The target is a pyridoxamine 5'-phosphate oxidase N-terminal domain-containing protein from Actinomycetota.

Target sequence: MGIELTQEVSGRLASDHYGWLTTVAKSGQPVPRLIWFYFDGADLTVYSMPKAAKVAHILQRPHVSLNLDSDGNGGGIIVVGGTADVAATDVDCREDEPYWAKYRDDAAEFGLTEAMASYSTRLKITPTRVWTTPTG

Starting nanobody, numbered sequentially along the chain: DVQLVESGGGLVQAGGSLRLSCAASGFMGGVFGTYWGRQAPGKGREWVSGIFDDDDAPAYASSVKGRFTISRDNAKNTLYLQMNNLKPEDTALYYCAKLTLRGRESPPYWGQGTQVTVSS

Predicted complex (target, then binder):
Amino acid sequence: MGIELTQEVSGRLASDHYGWLTTVAKSGQPVPRLIWFYFDGADLTVYSMPKAAKVAHILQRPHVSLNLDSDGNGGGIIVVGGTADVAATDVDCREDEPYWAKYRDDAAEFGLTEAMASYSTRLKITPTRVWTTPTG
Amino acid sequence: DVQLVESGGGLVQAGGSLRLSCAASGFMGGVFGTYWGRQAPGKGREWVSGIFDDDDAPAYASSVKGRFTISRDNAKNTLYLQMNNLKPEDTALYYCAKLTLRGRESPPYWGQGTQVTVSS
């Protein structure tokens, strides 16, 4: 069972295109990286390359953190704590209509539409905690 | 301010090899990291290969898989593309690119490119 999110948090998760996903390496080192994600109202979907370190990390240590950008002045902070699972392998993220609707124009602008075929591992992040700092 | 400088292009016979370099200033990581693209005369830009995660996980366009190898030296902030078994259709301006999320700037940042010409 996930947590109930405020309208502000849910709105930011729906609209923001980028988040920093932190996973924990086998050494214990937290490793952040910038990712695309789709929020369906309850869970987040991330697509990854099959052999990326973040996949190996979550298989052994599933607790993750996702943070969005601040407002640039130290406010508007949203950090989501949760767990990550591998939900599918060998899939094409461009066939995930809600996900691709969010990102198809970015991919085209960046010349990366074909590159996204390599992101064939679907991850599911289940939020369990949220930390916020308000804008004002 | 990101600067990308490609080198290593040239004229080569079909079946030959070249090694391209992209020297970068600034951070090379991120969502899609730093990647190689190419543009043949009269054609649009085509993605070739990239290293997109912090673990050097390479990806390749189907047209070059098995022939090209991408690598990265983070200490030198340099991205490499080893191109083997070159074909005339590989003739293009090769450029490296980096996505950035700064403000309203136009991602990606592009280098000037290095010309690769493969003669039959």
């Amino acid at each position: 069972m996930g947590i109930e999110l405020t309208q502000e948090v849910s709105g930011r998760l729906a609209s923001d295109h980028y988040g920093w996903l932190t996973t924990v390496a086998k050494s214990g080192q937290p490793v952040p990286r910038l990712i695309w994600f789709y929020f369906d109202g309850a869970d987040l979907t991330v697509y990854s390359m099959p052999k990326a370190a973040k996949v190996a990390h979550i298989l052994q240590r599933p607790h993750v953190s996702l943070n969005l950008d601040s407002d640039g002045n130290g406010g508007g902070i949203i950090v989501v704590g949760g767990t990550a699972d591998v939900a599918a392998t060998d899939v094409d993220c461009r066939e995930d209509e809600p996900y691709w609707a969010k990102y198809r124009d970015d991919a085209a602008e960046f010349g990366l539409t074909e590159a996204m075929a390599s992101y064939s591992t679907r991850l599911k992040i289940t939020p369990t905690r949220v930390w916020t700092t308000p804008t004002g | 301010d990101v600067q990308l400088v490609e080198s290593g292009g040239g004229l080569v016979q079909a079946g030959g090899s070249l090694r391209l370099s992209c020297a970068a200033s600034g951070f090379m990581g991120g969502v899609f990291g730093t990647y190689w693209g190419r543009q043949a005369p009269g054609k649009g830009r085509e993605w070739v290969s990239g290293i997109f995660d912090d673990d050097d996980a390479p990806a390749y366009a189907s047209s070059v898989k098995g022939r090209f190898t991408i690598s990265r030296d983070n200490a030198k902030n340099t991205l490499y593309l080893q191109m083997n078994n070159l074909k005339p259709e590989d003739t293009a301006l090769y450029y490296c690119a980096k996505l950035t999320l700064r403000g309203r700037e136009s991602p990606p940042y592009w280098g000037q490119g290095t010309q690769v010409t493969v003669s039959s």

The structures and binding effects we will discuss, however plausible, are computed rather than measured.

## Round 1: G30E/F52I

What happens to predicted binding with G30E/F52I is that it goes down. Beforehand, the binder's G30 in CDR1 has no steady partner, while F52 in CDR2 rests against the target's M49, L112 and Y119. Afterward, the binder cannot be placed with confidence. Isoleucine may fill that hydrophobic patch less well than a ring, but the new charge could also be responsible. We keep the starting design.

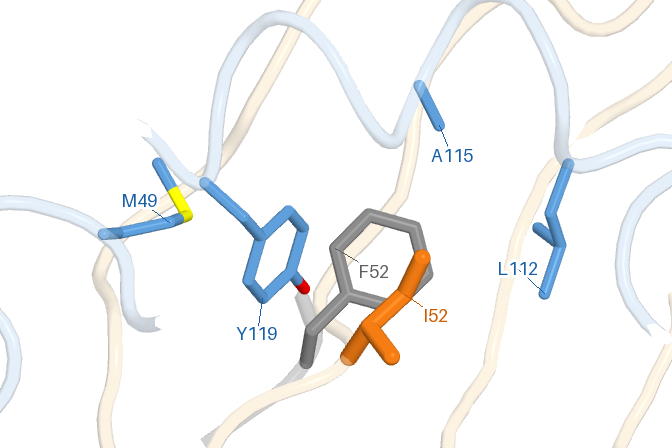
F52I beside target M49, L112 and Y119, with the old side chain gray, the new one orange and target residues blue. Dashes in these pictures mark polar contacts in a single prediction; some don't hold up in repeat predictions, and the text doesn't count them.

## Round 2: S106L

Predicted affinity following S106L turns out about the same. This CDR3 serine has no stable contact, and leucine reaches the target's Y18 and L34. Nonpolar chemistry suits those neighbors, yet the added contact brings no clear gain, so we leave it behind.

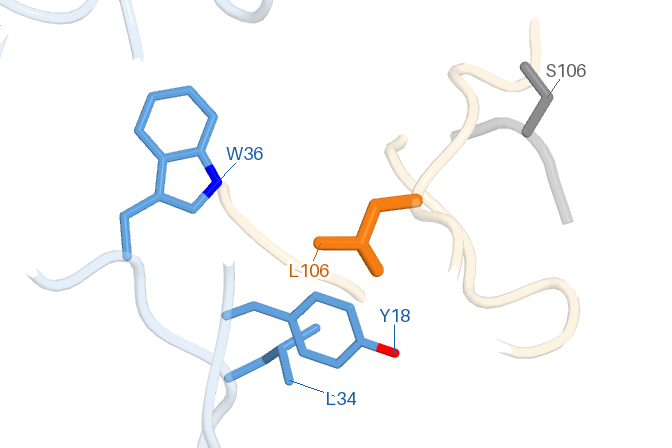
S106L near target Y18, L34 and W36, with the old binder laid onto the new pose.

## Round 3: F32Y/D54L/D55N

Per the model, F32Y/D54L/D55N probably lowers affinity for the target. In the starting binder, F32 in CDR1 touches target W36; in CDR2, D54 forms a salt bridge with target R33 and D55 lies against target A53. The variant has no reliable pose and is dropped. Removing both negative charges near an arginine may hurt, though we cannot separate that from the new hydroxyl at position 32.

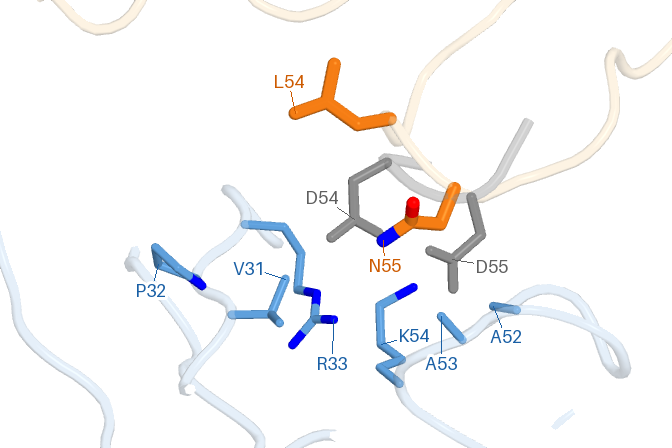
D54L and D55N with target R33, A53 and K54.

## Round 4: F32V

We try F32V, and binding to the target drops, per the model. No dependable pose emerges, but this time a single substitution is responsible. Valine is still hydrophobic, so the likely problem is shape: a short, branched side chain may not reach target W36 as the ring does. F32 stays.

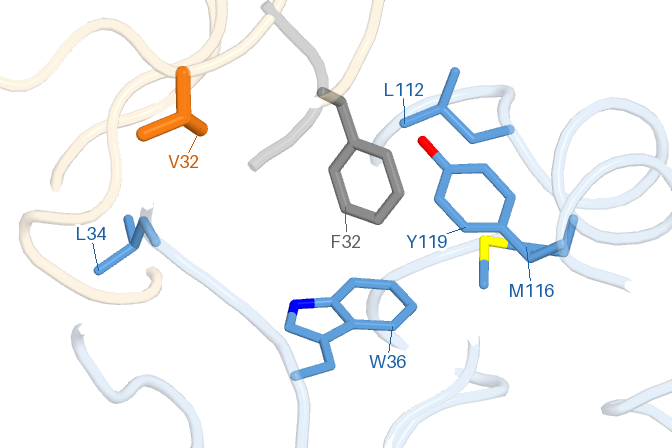
F32V near target L34 and W36, with the variant laid onto the earlier pose.

## Round 5: L101Y

Relative to the best design so far, L101Y is predicted to benefit binding. At this CDR3 position, tyrosine keeps leucine's packing against the target's Y18 and L34 and adds a hydrogen bond to its D69. A ring with a polar tip seems well suited to a hydrophobic patch bordered by an acid. Although binder S62 loses its backbone hydrogen bond to target E114, we carry L101Y forward.

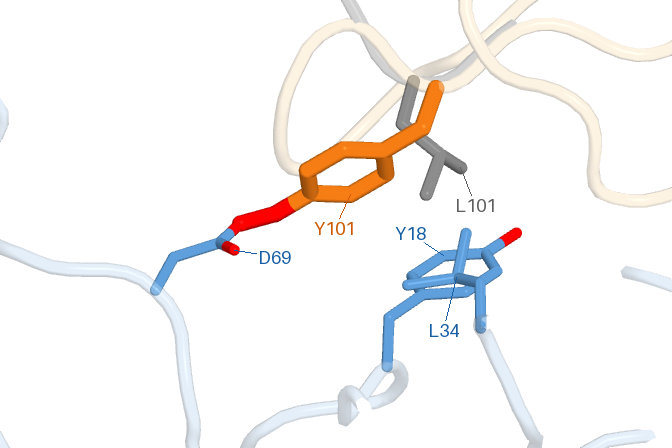
L101Y with target Y18, L34 and D69.

## Round 6: D53G

With D53G, what happens to modelled binding is that it falls. This CDR2 aspartate pairs with target K54 in the starting design, but has no steady contact in the best design so far, and neither does glycine. The contacts therefore don't explain the loss; perhaps glycine loosens the loop. We retain D53.

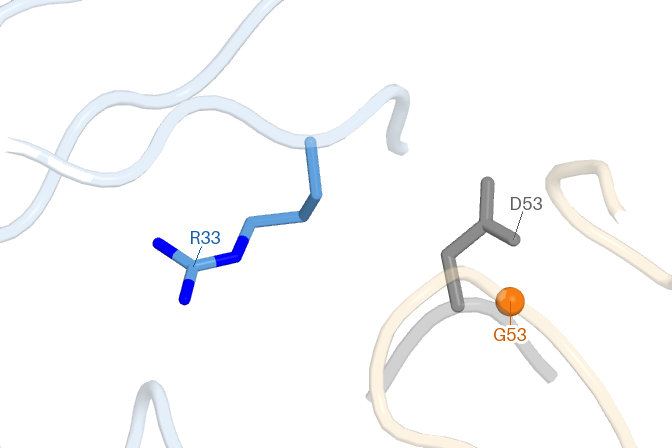
D53G and target R33.

## Round 7: F52W/D53R/D54P

Computed affinity following F52W/D53R/D54P turns out far lower. Going in, binder F52 sits among target M49, L112, A115 and Y119, and binder D54 forms salt bridges with target R33 and K54. The variant finds no convincing placement, and we discard it. A bulkier ring, a positive charge near basic residues and a proline that removes an acid while constraining CDR2 are all plausible causes.

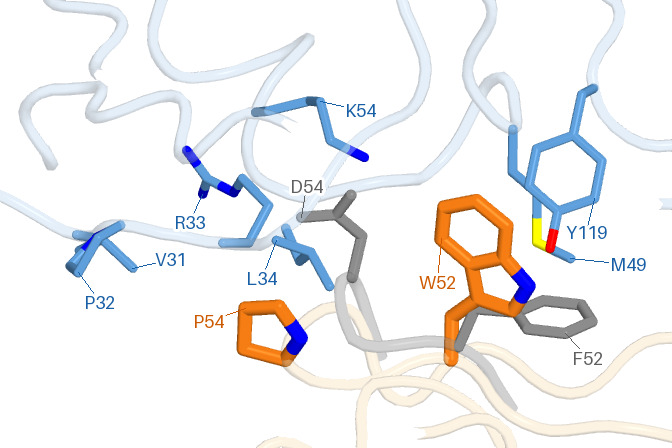
F52W and D54P with target R33, M49, K54 and Y119.

## Round 8: F32M/Y35S/A59W

According to the model, F32M/Y35S/A59W probably lowers affinity sharply. Before the change, binder F32 contacts target Y18, L34 and W36. Y35, also in CDR1, hydrogen-bonds to the backbone of target F110 and leans on L112, while A59 in CDR2 only grazes target M49 and S118. The new pose is uncertain, so either the lost rings or the added tryptophan could be to blame. Nothing is kept.

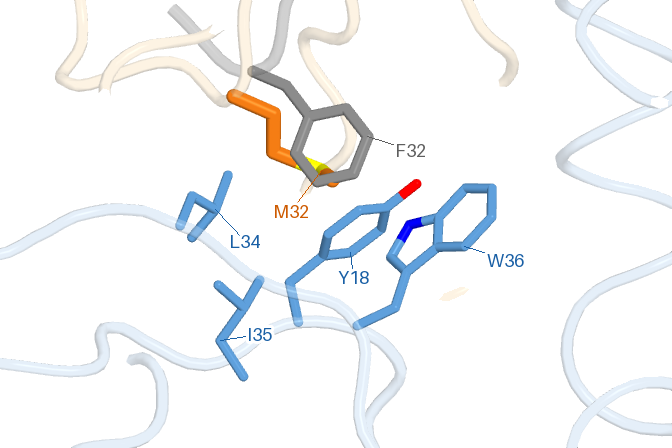
F32M beside target Y18, L34 and W36.

## Round 9: F32L/Y101R

Next comes F32L/Y101R, and binding drops steeply, per the model. Both original rings touch the target's Y18 and L34, and without them no trustworthy pose appears. Arginine could in principle pair with target D69, but the result suggests that this surface prefers aromatic packing at one or both positions. Both rings stay.

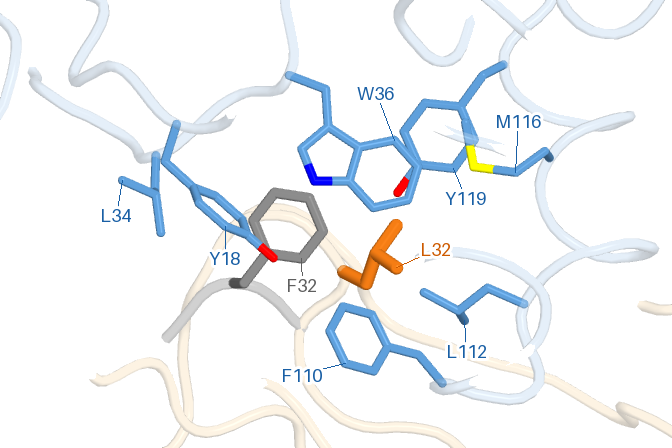
F32L near target Y18, L34 and W36, with the variant laid onto the earlier pose.

## Round 10: D54Q/P107R

Against the best design so far, D54Q/P107R is expected to be strongly beneficial for binding. Binder position 54 gives up its salt bridges to target R33 and K54, and glutamine simply rests against R33. In CDR3, R107 just brushes target F110, where proline had no steady contact.

Elsewhere, binder S106 meets target Y18, and binder F32 leaves target W36. Binder R104 settles against target D69, though close to the like charge of target R12. These mixed changes don't readily explain so large a gain, and neither substitution can take the credit alone. Both go forward.

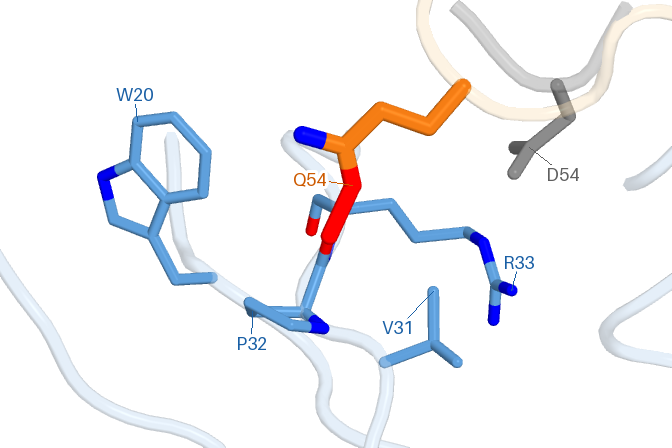
D54Q near target V31, P32 and R33, with the old binder laid onto the new pose.

## Round 11: Y101H

What happens to predicted binding with Y101H is that it stays about level. Histidine preserves the packing on target Y18 and L34 and the hydrogen bond to D69, which supports the idea that this site suits a ring able to donate a hydrogen bond. Binder Y35 also gains contact with target G111, and binder S106 a hydrogen bond to target Y18, without clear benefit. We stay with tyrosine.

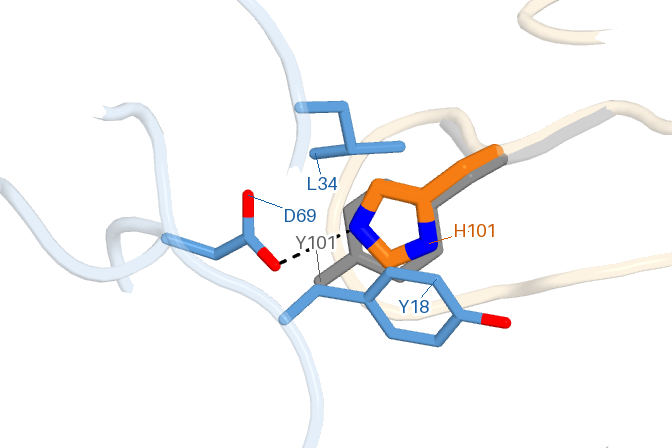
Y101H with target Y18, L34 and D69.

## Round 12: F52Y/R104H/P108Y

Modelled affinity after F52Y/R104H/P108Y comes out much lower. Beforehand, the binder's F52, R104 and P108 touch the target's L112, D69 and F110, respectively. Histidine might ease repulsion from target R12, but any such relief appears outweighed, perhaps by crowding from the tyrosines. With no credible pose to inspect, we cannot tell, and the variant is set aside.

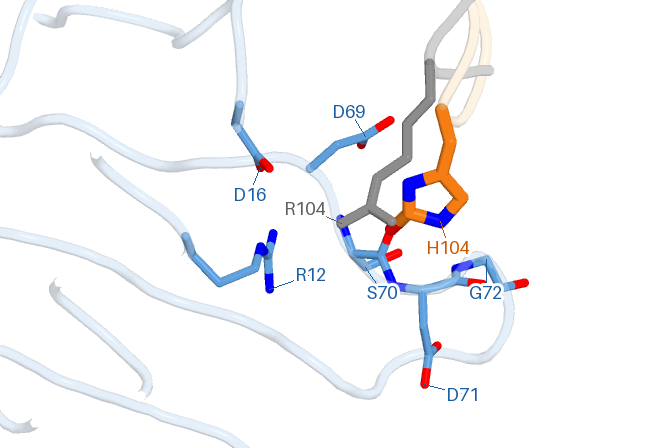
R104H with target R12, D69, S70 and D71.

## Round 13: Y35D/F52Y/P108A

Per the model, Y35D/F52Y/P108A probably cuts affinity by a wide margin. Aspartate at binder position 35 loses the hydrogen bond to target F110's backbone and scarcely reaches L112. Binder Y52 keeps target L112 and adds M49, while A108 in CDR3 trades packing on target F110 for a backbone hydrogen bond to E109. Binder Y101 also loses its bond to target D69, gaining one to W36.

A short acid beside hydrophobic residues is a natural suspect, although Y35D is not tested alone. We keep none of these substitutions.

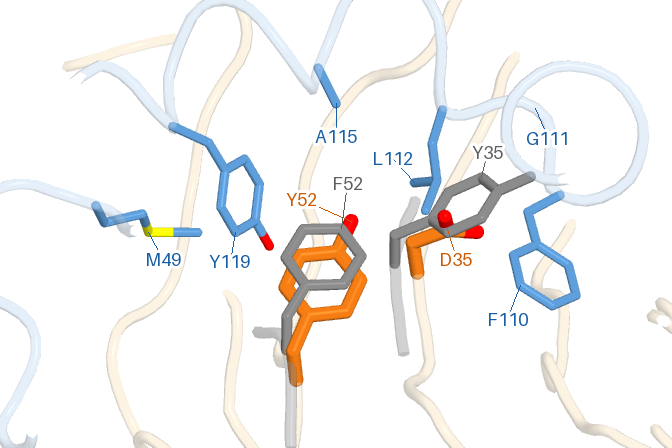
F52Y and Y35D with target M49, F110 and L112.

## Round 14: D55I

We try D55I, and modelled binding to the target falls. In the best design so far, binder D55 holds the salt bridges to target R33 and K54 that D54 once made. Isoleucine offers only packing against target A53. This basic patch appears to want an acid nearby, which may also be why D54 could be spared earlier. D55 remains.

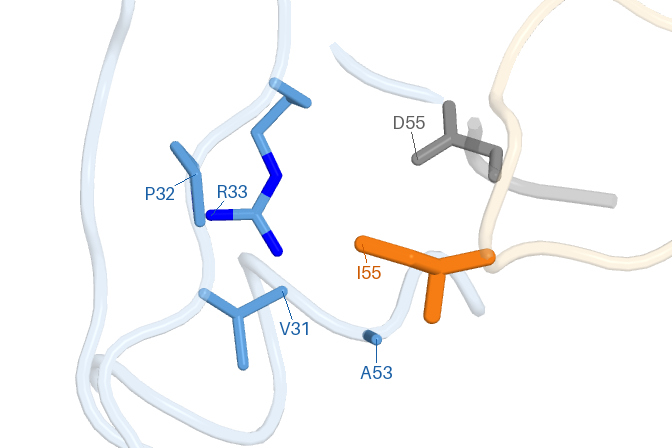
D55I near target R33 and A53, with the old binder laid onto the new pose.

## Round 15: D55L/L99Y

Compared with the best design so far, D55L/L99Y is predicted to be highly detrimental to binding. The pose shifts, and binder L55 lies against target L112 and Y119 with the salt bridges gone. In CDR3, position 99 keeps target F110 but exchanges L112 for E109. The hydrogen bond to target F110's backbone passes from binder Y35 to framework residue W47.

Losing the acid probably hurts again, and the larger residue at 99 may add to the disruption. Neither substitution is kept.

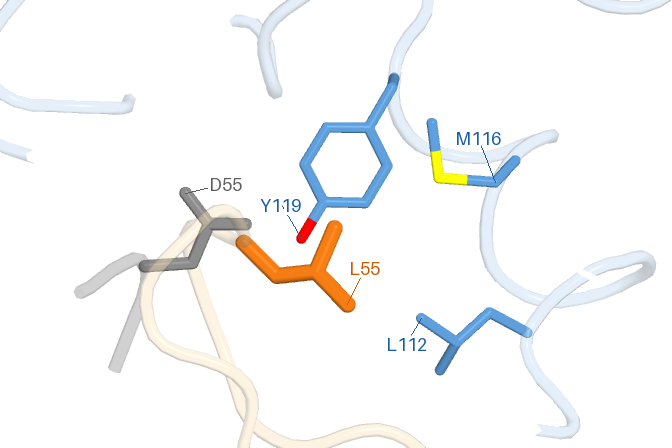
D55L near target L112, M116 and Y119, with the old binder laid onto the new pose.

## Round 16: Q54I/S106L

With Q54I/S106L, computed binding essentially stays put. Binder I54 only skims target V31, P32 and R33, and binder L106 touches target Y18 and F110, as serine already does. Binder Y101 and R104 pick up contacts while F32 and L99 shed some, so gains and losses may cancel. The best design so far stands.

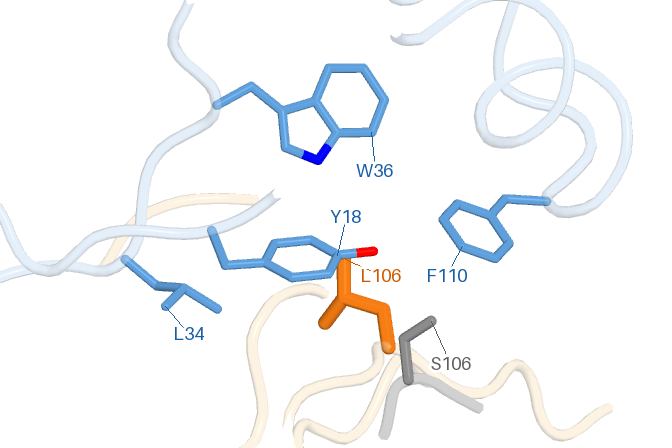
S106L with target Y18, L34, W36 and F110.

## Round 17: G30V/A57V/S106L

Predicted affinity following G30V/A57V/S106L turns out higher. Binder V30 reaches target W20, where glycine had no steady partner. In CDR2, V57 turns alanine's glancing touch on target M49 into packing against M49 and K51. Binder L106 adds target W36 to Y18 and F110. Framework W47 also gains target L112 and E114, though binder F32 and L99 lose some contacts.

Since S106L makes little difference in earlier rounds, the valines may matter more, but no variant isolates them. We keep all three.

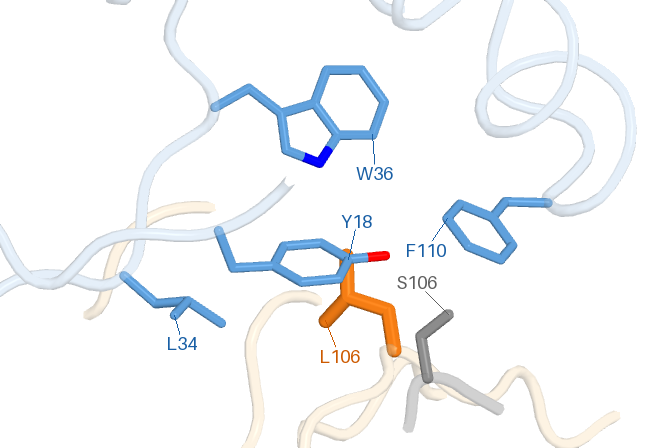
S106L beside target Y18, W36 and F110.

## What the target wants

The best design overall carries G30V/D54Q/A57V/L101Y/S106L/P107R. It is predicted to bind far better than the starting nanobody, with a confidently modelled interface.

Its sequence: DVQLVESGGGLVQAGGSLRLSCAASGFMGVVFGTYWGRQAPGKGREWVSGIFDQDDVPAYASSVKGRFTISRDNAKNTLYLQMNNLKPEDTALYYCAKLTYRGRELRPYWGQGTQVTVSS

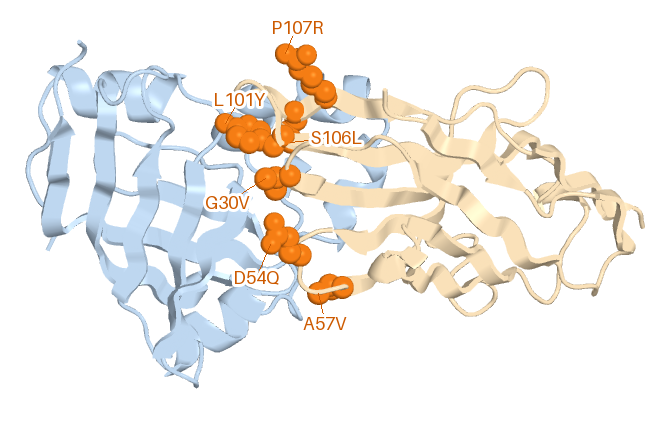
The whole final complex, with the target pale blue, the binder pale orange and side chains that differ from the start as orange spheres.

The predictions favor a largely hydrophobic binding face with well-placed polar groups. Around the target's F110 and L112, they favor keeping the binder's Y35, with its hydrogen bond to the target backbone, along with W47, F52, L99 and P108. That advice rests on contacts and combined substitutions. Around target Y18 and L34, single substitutions give firmer evidence: phenylalanine over valine at binder position 32, and at 101 a tyrosine or histidine that can hydrogen-bond to target D69.

Facing target R33 and K54, the predictions favor aspartates at binder positions 53 and 55, while 54 can be neutral. Modest nonpolar side chains at 30, 57 and 106 are favored as a group. What they advise against is replacing F32, since every variant that does so fares worse, stripping the acids from CDR2, and remodelling several of the residues that pack around target F110 and L112 at once.